Interviewer: The target is a ubiquitin-like domain-containing protein from Cypriniformes: MEFQVYLKINKDTIKTITLATSNEAIGKPTVKDLKKKALSHFPGVTDPEQLRLIYNGKDLEGDEKLEHYGIQKLDVIQAIMKMRGGKEIPRTQAMACMFFSM

The starting antibody Fv is: VH: QVQLVQSGAEVKKPGSSVKVSCKASGYTFKYYTISWVRQAPGQGLEWIGGIVTMIDDANYNAKFQGRVTITVDKSTTTAYMELSSLRSEDTAVYFCARSDLERSPYGMDVWGQGTTVTVSS VL: DIQMTQSPSSLSASVGDRVTITCKASQSIFSRLAWYQQKPGKAPKFLIYAASSLESGVPDRFSGSGSGTDFTLTISSLQPEDFATYFCQQNYDYPRTFGQGTKLEIK

Modelled complex:
């Protein structure tokens, strides 16, 4: 049995992320683990801490286990890139920046 | 006005299949899940399964795995539940209901009117 | 599967009464509990989510409380339209499961 969550990349894009492959492992993944798996959906981002994860309006702290926040199977977690200067980069803007860097 | 309107009552023989439709209107279909719940006469509510409409990701109660298929047609904003190998104990009212995808601990806030399926020999 | 057990199974009360219905989960579901009202021949109506949050358009005489395994639905002053069957539902794990229901009847 898999422990999966949905990662919302932007308003129209949700990706399924597998965090554990057994019931015994449910709740053991950390926010940092989820950030690492999320990086593949933000090309050009190499540091997990550049991502901000939000669940039910709350920022997730990297050292915490997902279970600390009550996150369960198939819950939706929003992923946002941090902007330079501490502001968020809209997902559309991040994609546009990627085009220009090619 | 947010609505889920279901197809009409069905009378089926054991061993056959039934496909119930659930037409959604009045909201942005892709931002909600659709769940199917049934209620046998005089009984409680039983969750059959659901689908994340944005990505066509269906999940099922293991009790029904292998007999049920849940699908959506995004162009008509309609969900379907097909139950095969019908038995008399499948006689029930079948409801569709939506839940806000981004409010994961949220409940089923709008329900269809229900579809009575009667399985008799 | 997480079992949801409601008490009482049925209840008689008068208009104006304060009514409390309980729901017990077989394991901790934190606050991931919803309440529904169902009248005969009708679909369930959504009342409460996250154990205590009132859905928009639901009268404030309805309230929910609890966390972990023990939850309550309270109707502070019964109205004629409140006579129905009430269900709790956990949305902590799959499959989603419902309590067996509490039928609230007019005395």
């Amino acid at each position: 049995m898999e422990f999966q969550v949905y990662l919302k990349i932007n308003k129209d894009t949700i990706k399924t992320i597998t965090l554990a492959t057994s019931n015994e492992a449910i709740g053991k993944p950390t926010v940092k683990d989820l950030k690492k798996k999320a990086l593949s959906h933000f090309p050009g981002v190499t540091d997990p801490e550049q991502l901000r994860l939000i669940y039910n309006g709350k920022d997730l702290e990297g050292d915490e286990k997902l279970e600390h926040y009550g996150i369960q199977k198939l819950d939706v977690i929003q992923a946002i890139m941090k902007m330079r200067g501490g502001k968020e980069i809209p997902r559309t803007q991040a994609m546009a920046c990627m085009f220009f860097s090619m | 006005q947010v609505q889920l309107v279901q197809s009409g009552a069905e009378v089926k023989k054991p061993g056959s299949s039934v496909k119930v439709s659930c037409k959604a209107s009045g909201y942005t279909f892709k931002y909600y899940t659709i769940s199917w719940v049934r209620q046998a006469p005089g009984q409680g509510l039983e969750w059959i399964g659901g689908i994340v409409t944005m990505i066509d990701d269906a999940n099922y109660n293991a009790k029904f795995q292998g007999r049920v298929t849940i699908t959506v047609d995004k162009s008509t904003t309609t969900a379907y539940m097909e139950l095969s190998s019908l038995r008399s104990e499948d006689t029930a009212v079948y409801f569709c209901a939506r839940s806000d995808l981004e409010r994961s601990p949220y409940g089923m806030d709008v329900w269809g009117q229900g579809t009575t399926v009667t399985v008799s020999s | 599967d997480i079992q949801m057990t409601q008490s009482p199974s049925s209840l008689s009360a008068s208009v104006g009464d304060r009514v409390t219905i309980t729901c017990k989960a077989s394991q901790s579901i934190f606050s991931r509990l919803a309440w529904y009202q169902q009248k005969p021949g009708k679909a369930p109506k959504f009342l409460i989510y996250a154990a205590s949050s009132l859905e928009s358009g639901v009268p404030d005489r309805f309230s929910g409380s609890g966390s972990g395994t023990d939850f309550t639905l309270t109707i502070s002053s019964l109205q004629p339209e409140d006579f129905a069957t009430y269900f709790c539902q956990q949305n902590y794990d799959y499959p989603r499961t419902f309590g067996q229901g509490t039928k609230l009847e007019i005395k």

Designer: All structures and binding effects here are computed predictions; none are measured.

Interviewer: Numbering sequentially along each chain, if we swap in heavy Glu102→Asp/Pro105→Thr, does the binder hold on any differently?

Designer: Yes, it is predicted to hold on better, and becomes the best design so far. In CDR-H3, the shorter Asp102 keeps the salt bridge to target Lys8 but no longer packs against it. Thr105 rests on target Asn56, as proline does, and adds a hydrogen bond. The heavy Ser104 backbone also bonds to Asn56, and heavy Ile55 reaches target Ile14. Polar partners probably suit the asparagine's amide, but neither substitution can take the credit alone.

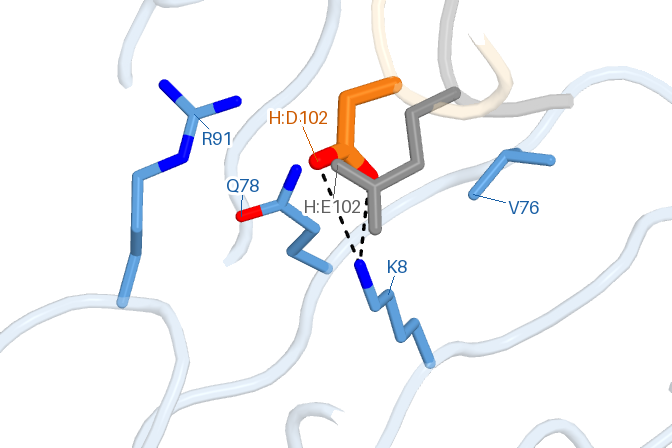
Heavy Glu102→Asp, with the old side chain gray, the new one orange, and target Lys8, Val76 and Gln78 blue. These views use one predicted model apiece and draw its polar contacts as dashes; the discussion ignores those that don't recur across predictions.

Interviewer: Would heavy Met54→Tyr/Ser104→Thr bind better or worse than that?

Designer: Far worse, by prediction, so both are dropped. Met54, in CDR-H2, lies against target Asp12 and Ile14. Ser104 fits against target Tyr55 and Asp75 and hydrogen-bonds to the Val76 backbone. The variant has no reliable modelled placement. A rigid ring or an extra methyl might crowd these sites, but their effects can't be separated.

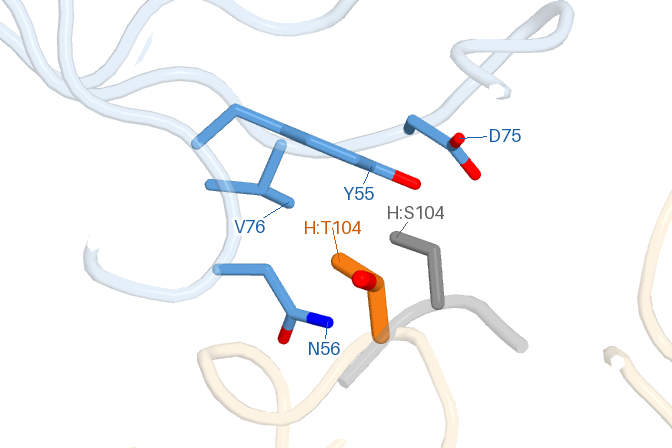
Heavy Ser104→Thr beside target Tyr55, Asn56, Asp75 and Val76.

Interviewer: Is light Tyr92→Lys expected to increase affinity?

Designer: Yes, an increase is expected, and it carries forward. Either side chain at this CDR-L3 position leans on target Gln72, so the local contact doesn't explain the gain. Elsewhere, heavy Met54 picks up target Thr13, heavy Asp102 meets target Gln78, and the heavy Thr105 backbone bonds to target Asn56, while light Arg32 loses its bond to the target Gly70 backbone. The interface may be settling differently as a whole.

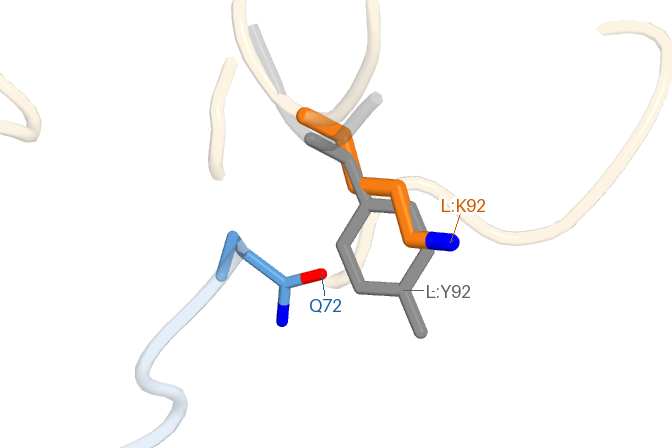
Light Tyr92→Lys next to target Gln72.

Interviewer: Is light Phe30→Leu/Arg32→Lys something I'd regret ordering, binding-wise?

Designer: Probably; predicted binding gets much worse, and the pair is discarded. In CDR-L1, Phe30 only grazes target Gln72, whereas Arg32 packs against it, hydrogen-bonds to target Tyr55 and forms a salt bridge with target Asp75. Lysine keeps the charge but lacks the broad guanidinium group that can serve several partners. That may matter, though no trustworthy complex emerges and leucine could share the blame.

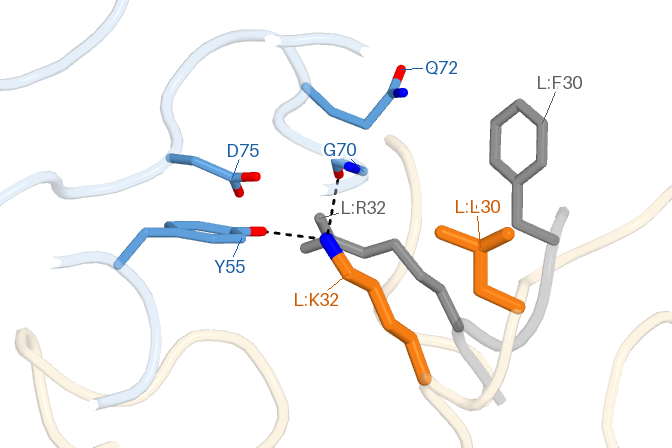
Light Phe30→Leu/Arg32→Lys with target Tyr55, Gly70, Gln72 and Asp75.

Interviewer: If we swap in light Tyr94→Trp, does the hold change?

Designer: Not really; it is predicted to be about the same, so tyrosine stays. Tyr94 covers target Leu74. The larger indole does too, and also packs against target Lys73 and bonds to its backbone. However, heavy Asp102 leaves target Gln78 and heavy Thr105 loses its backbone bond to target Asn56, perhaps offsetting the gains.

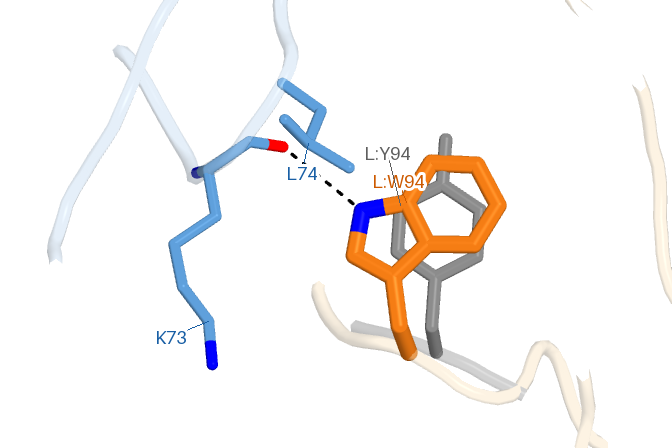
Light Tyr94→Trp beside target Lys73 and Leu74.

Interviewer: Would light Phe30→Val bind better or worse than the best design so far?

Designer: Far worse in the prediction, so we keep phenylalanine. Its faint contact with target Gln72 doesn't explain this, and the variant can't be placed with confidence. The ring may support the loop carrying light Arg32 in a way that a small, branched valine cannot.

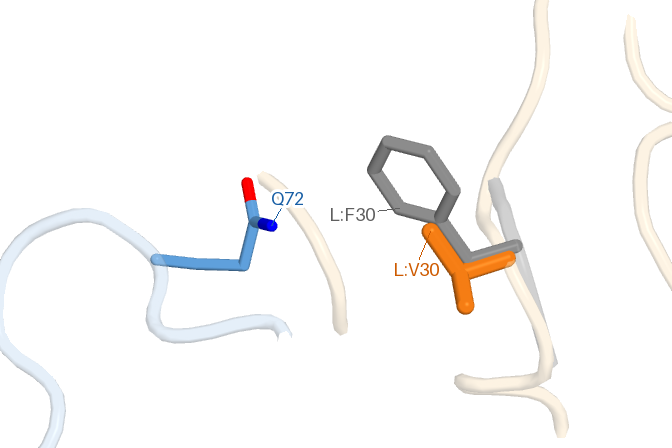
Light Phe30→Val laid onto the earlier design's pose, near target Gln72.

Interviewer: Should we expect heavy Thr105→Glu to raise affinity?

Designer: No; a large decrease is expected, and threonine remains. It nestles against target Asn56, hydrogen-bonding through both side chain and backbone. Glutamate yields no dependable binding geometry, so I can only infer that a long, charged side chain fits this close polar contact poorly.

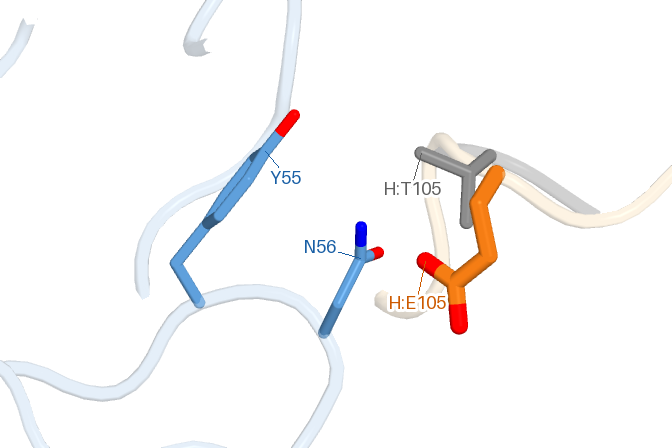
Heavy Thr105→Glu laid onto the earlier design's pose, with target Tyr55 and Asn56.

Interviewer: Would I regret ordering light Arg32→Ser/Tyr94→Phe?

Designer: Probably; computed binding is far worse, and neither is kept. Serine is uncharged and likely too short to replace arginine's links to target Tyr55 and Asp75. Phenylalanine retains a ring that could cover target Leu74. I suspect the serine more, but this step doesn't isolate it, and the variant's placement is uncertain.

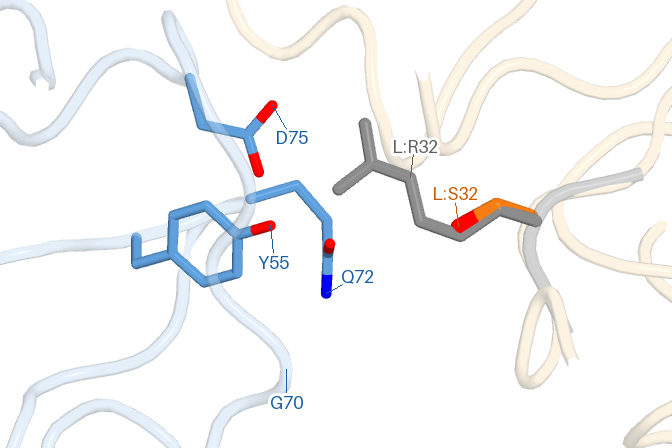
Light Arg32→Ser laid onto the earlier design's pose, with target Tyr55, Gly70, Gln72 and Asp75.

Interviewer: With heavy Met54→Ala, does the binder hold on any differently?

Designer: Yes, it is predicted to lose much of its hold, so methionine stays. Its long, flexible side chain lies across target Asp12, Thr13 and Ile14, while alanine scarcely reaches Ile14. Heavy Leu101 also comes off Ile14, and heavy Asp102 and Thr105 each give up some contact. Filling this space seems to help seat CDR-H3 as well.

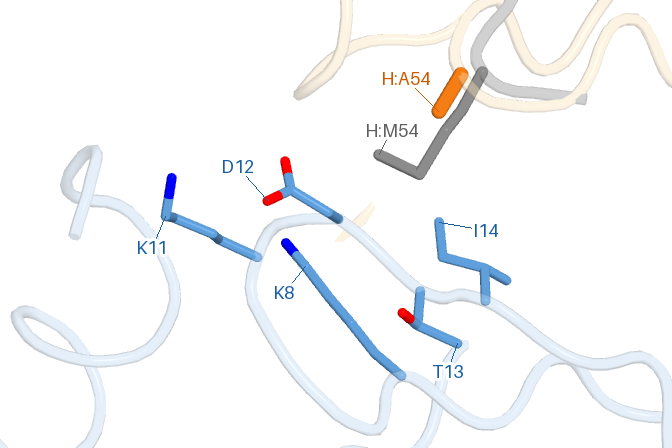
Heavy Met54→Ala near target Asp12, Thr13 and Ile14.

Interviewer: Would light Arg32→His bind better or worse?

Designer: Far worse, as modelled, so arginine is retained. Histidine and light Phe30 settle against target Gly70, but arginine's contacts with target Tyr55, Gln72 and Asp75 disappear. So do the salt bridge from light Asp93 to target Lys73 and some CDR-H3 hydrogen bonds. This step isolates position 32, and suggests that a shorter, mostly neutral ring can't supply the reach and charge it needs.

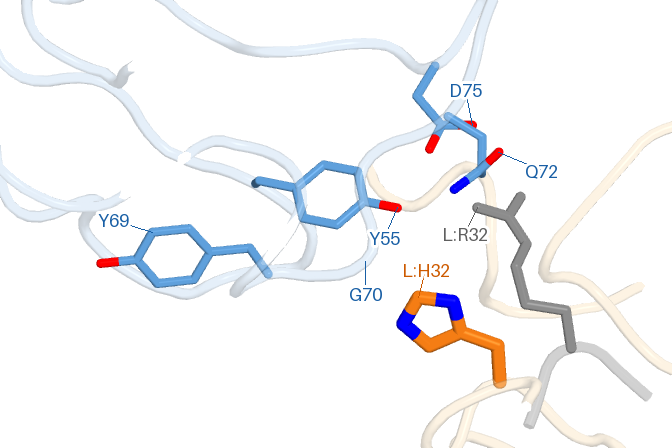
Light Arg32→His among target Tyr55, Gly70, Gln72 and Asp75.

Interviewer: Is heavy Ser104→Pro expected to increase affinity?

Designer: Yes, an increase is expected, making this the best design so far. Proline gives up serine's hydrogen bonds to target Asn56 and the Val76 backbone, while its ring packs against target Tyr55, Asn56 and Asp75. Heavy Asp102's contact with target Gln78 and heavy Thr105's backbone bond go too, so neither appears essential. Proline restricts the backbone, and may hold the loop in a shape that fits well enough to outweigh those losses.

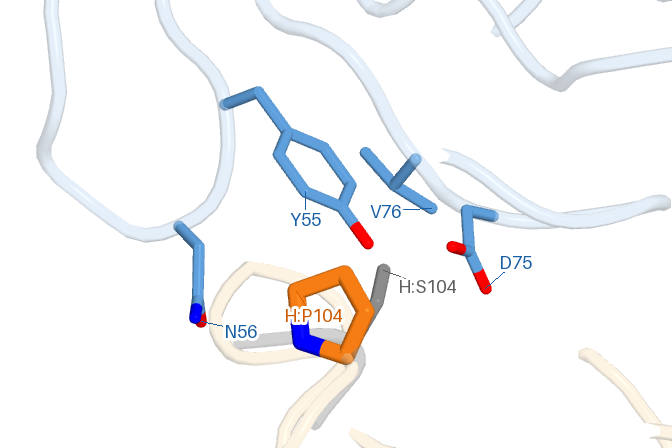
Heavy Ser104→Pro with target Tyr55, Asn56, Asp75 and Val76.

Interviewer: Is heavy Asp102→Tyr an order I'd regret?

Designer: Probably; predicted binding gets worse, and aspartate stays. Tyrosine hydrogen-bonds to target Lys8 and spreads over Lys8, Val76 and Gln78, but forfeits the salt bridge. Pairing the lysine's charge appears to be worth more than the added surface.

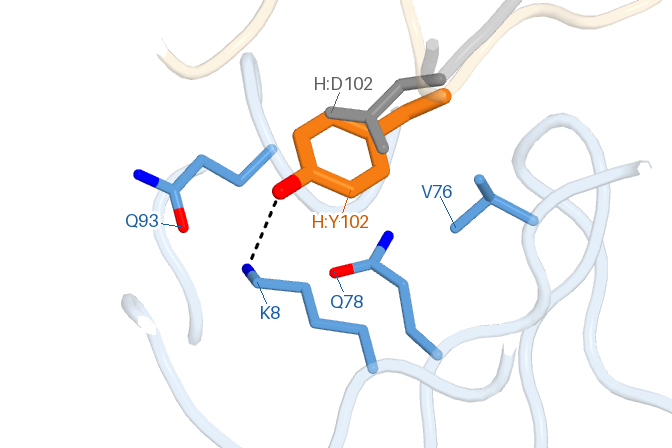
Heavy Asp102→Tyr beside target Lys8, Val76 and Gln78.

Interviewer: If we swap in heavy Lys30→Tyr/Asp102→Tyr together, does the hold change?

Designer: Yes, the modelled hold weakens, so neither carries forward. Lys30, in CDR-H1, pairs with target Asp12, although it sits near the like charge of target Lys11. Tyr30 removes both attraction and repulsion, and merely brushes Lys11. Tyr102 again trades the salt bridge to target Lys8 for packing. Since that substitution is unfavorable alone, the effect of Tyr30 remains unclear.

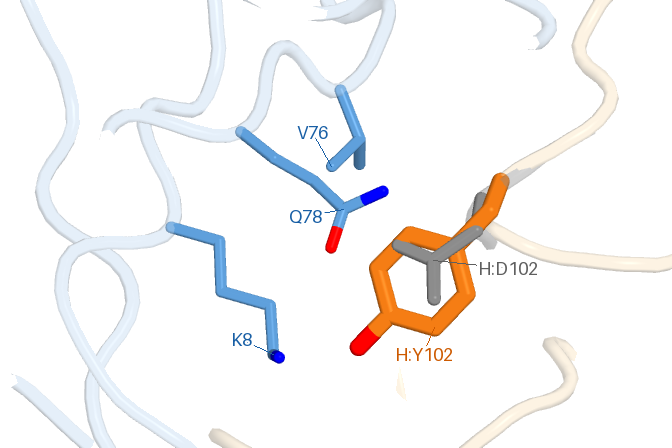
Heavy Asp102→Tyr in the paired variant, with target Lys8, Val76 and Gln78.

Interviewer: Would light Lys92→Thr bind better or worse than the best design so far?

Designer: Neither; the prediction is about the same, and lysine stays. Threonine also rests against target Gln72. The earlier gain at this position therefore probably doesn't depend on positive charge, and may come from removing the bulky tyrosine.

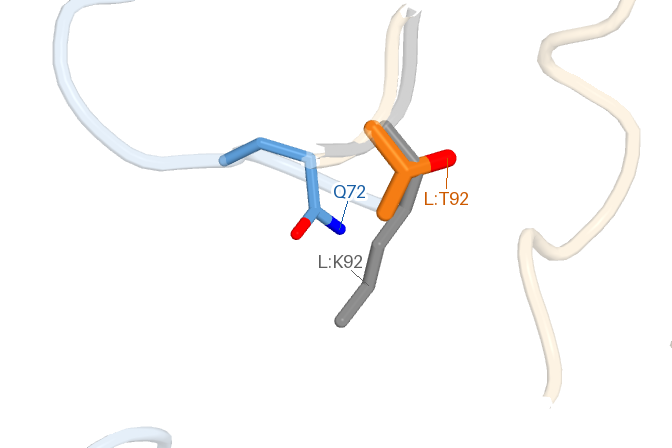
Light Lys92→Thr next to target Gln72.

Interviewer: Is heavy Pro104→His expected to raise affinity?

Designer: No; a large decrease is expected, so proline is kept. Histidine hydrogen-bonds to target Asp75 and contacts Asp75 and Val76, but abandons Tyr55 and Asn56. Heavy Thr105 also stops packing against Asn56, and a new bond from heavy Tyr31 to target Asp12 evidently doesn't compensate. The larger side chain and freer backbone probably disturb the loop's fit.

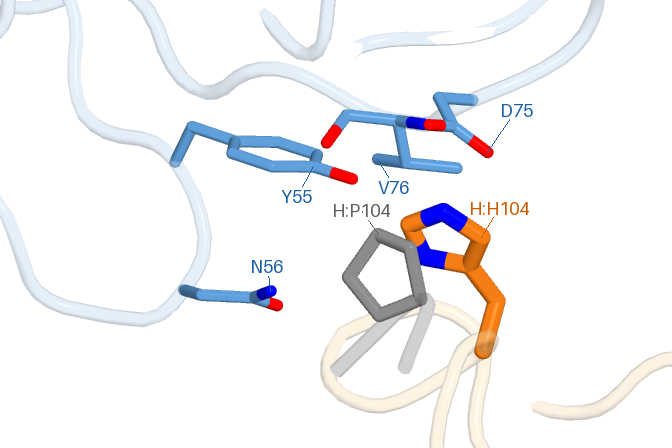
Heavy Pro104→His with target Tyr55, Asn56, Asp75 and Val76.

Interviewer: Which design is best overall?

Designer: The one with heavy Glu102→Asp/Ser104→Pro/Pro105→Thr and light Tyr92→Lys. It is predicted to bind far better than the start, with moderate confidence in the modelled interface.

Its sequence is: VH: QVQLVQSGAEVKKPGSSVKVSCKASGYTFKYYTISWVRQAPGQGLEWIGGIVTMIDDANYNAKFQGRVTITVDKSTTTAYMELSSLRSEDTAVYFCARSDLDRPTYGMDVWGQGTTVTVSS VL: DIQMTQSPSSLSASVGDRVTITCKASQSIFSRLAWYQQKPGKAPKFLIYAASSLESGVPDRFSGSGSGTDFTLTISSLQPEDFATYFCQQNKDYPRTFGQGTKLEIK

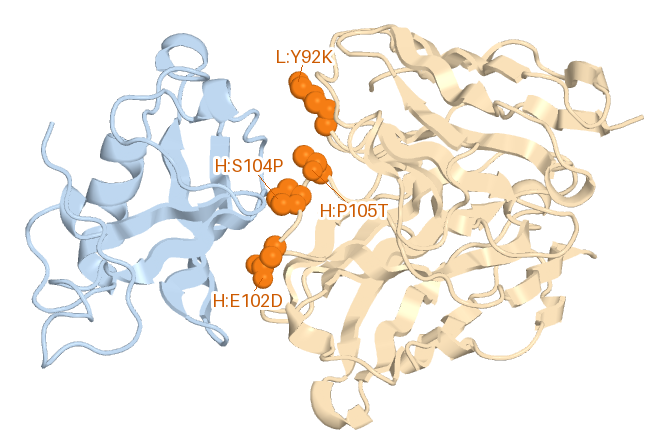
The final complex, with the target pale blue, the binder pale orange, and side chains that differ from the start as orange spheres.

Interviewer: What does this target want from a binder?

Designer: The predictions favor matched charges: arginine at light 32 for target Asp75 and neighboring Tyr55, and an acid at heavy 102 for target Lys8. They favor a compact CDR-H3 around target Asn56, with proline at heavy 104 and threonine at heavy 105, and a long, flexible methionine at heavy 54 across target Asp12 to Ile14. Light Phe30 is worth keeping despite its modest contact. Light 92 accepts lysine or threonine, and light 94 tyrosine or tryptophan.

Heavy Val52, Ile55 and Asp57 around target Tyr6, heavy Leu101 on target Ile14 and Val76, and the salt bridges from heavy Lys30 and light Asp93 also belong to the modelled interface, though no step isolates them.

The predictions argue against shrinking heavy 54 or light 30, replacing light Arg32, putting larger side chains at heavy 104 or 105, and trading the salt bridge to target Lys8 for aromatic packing.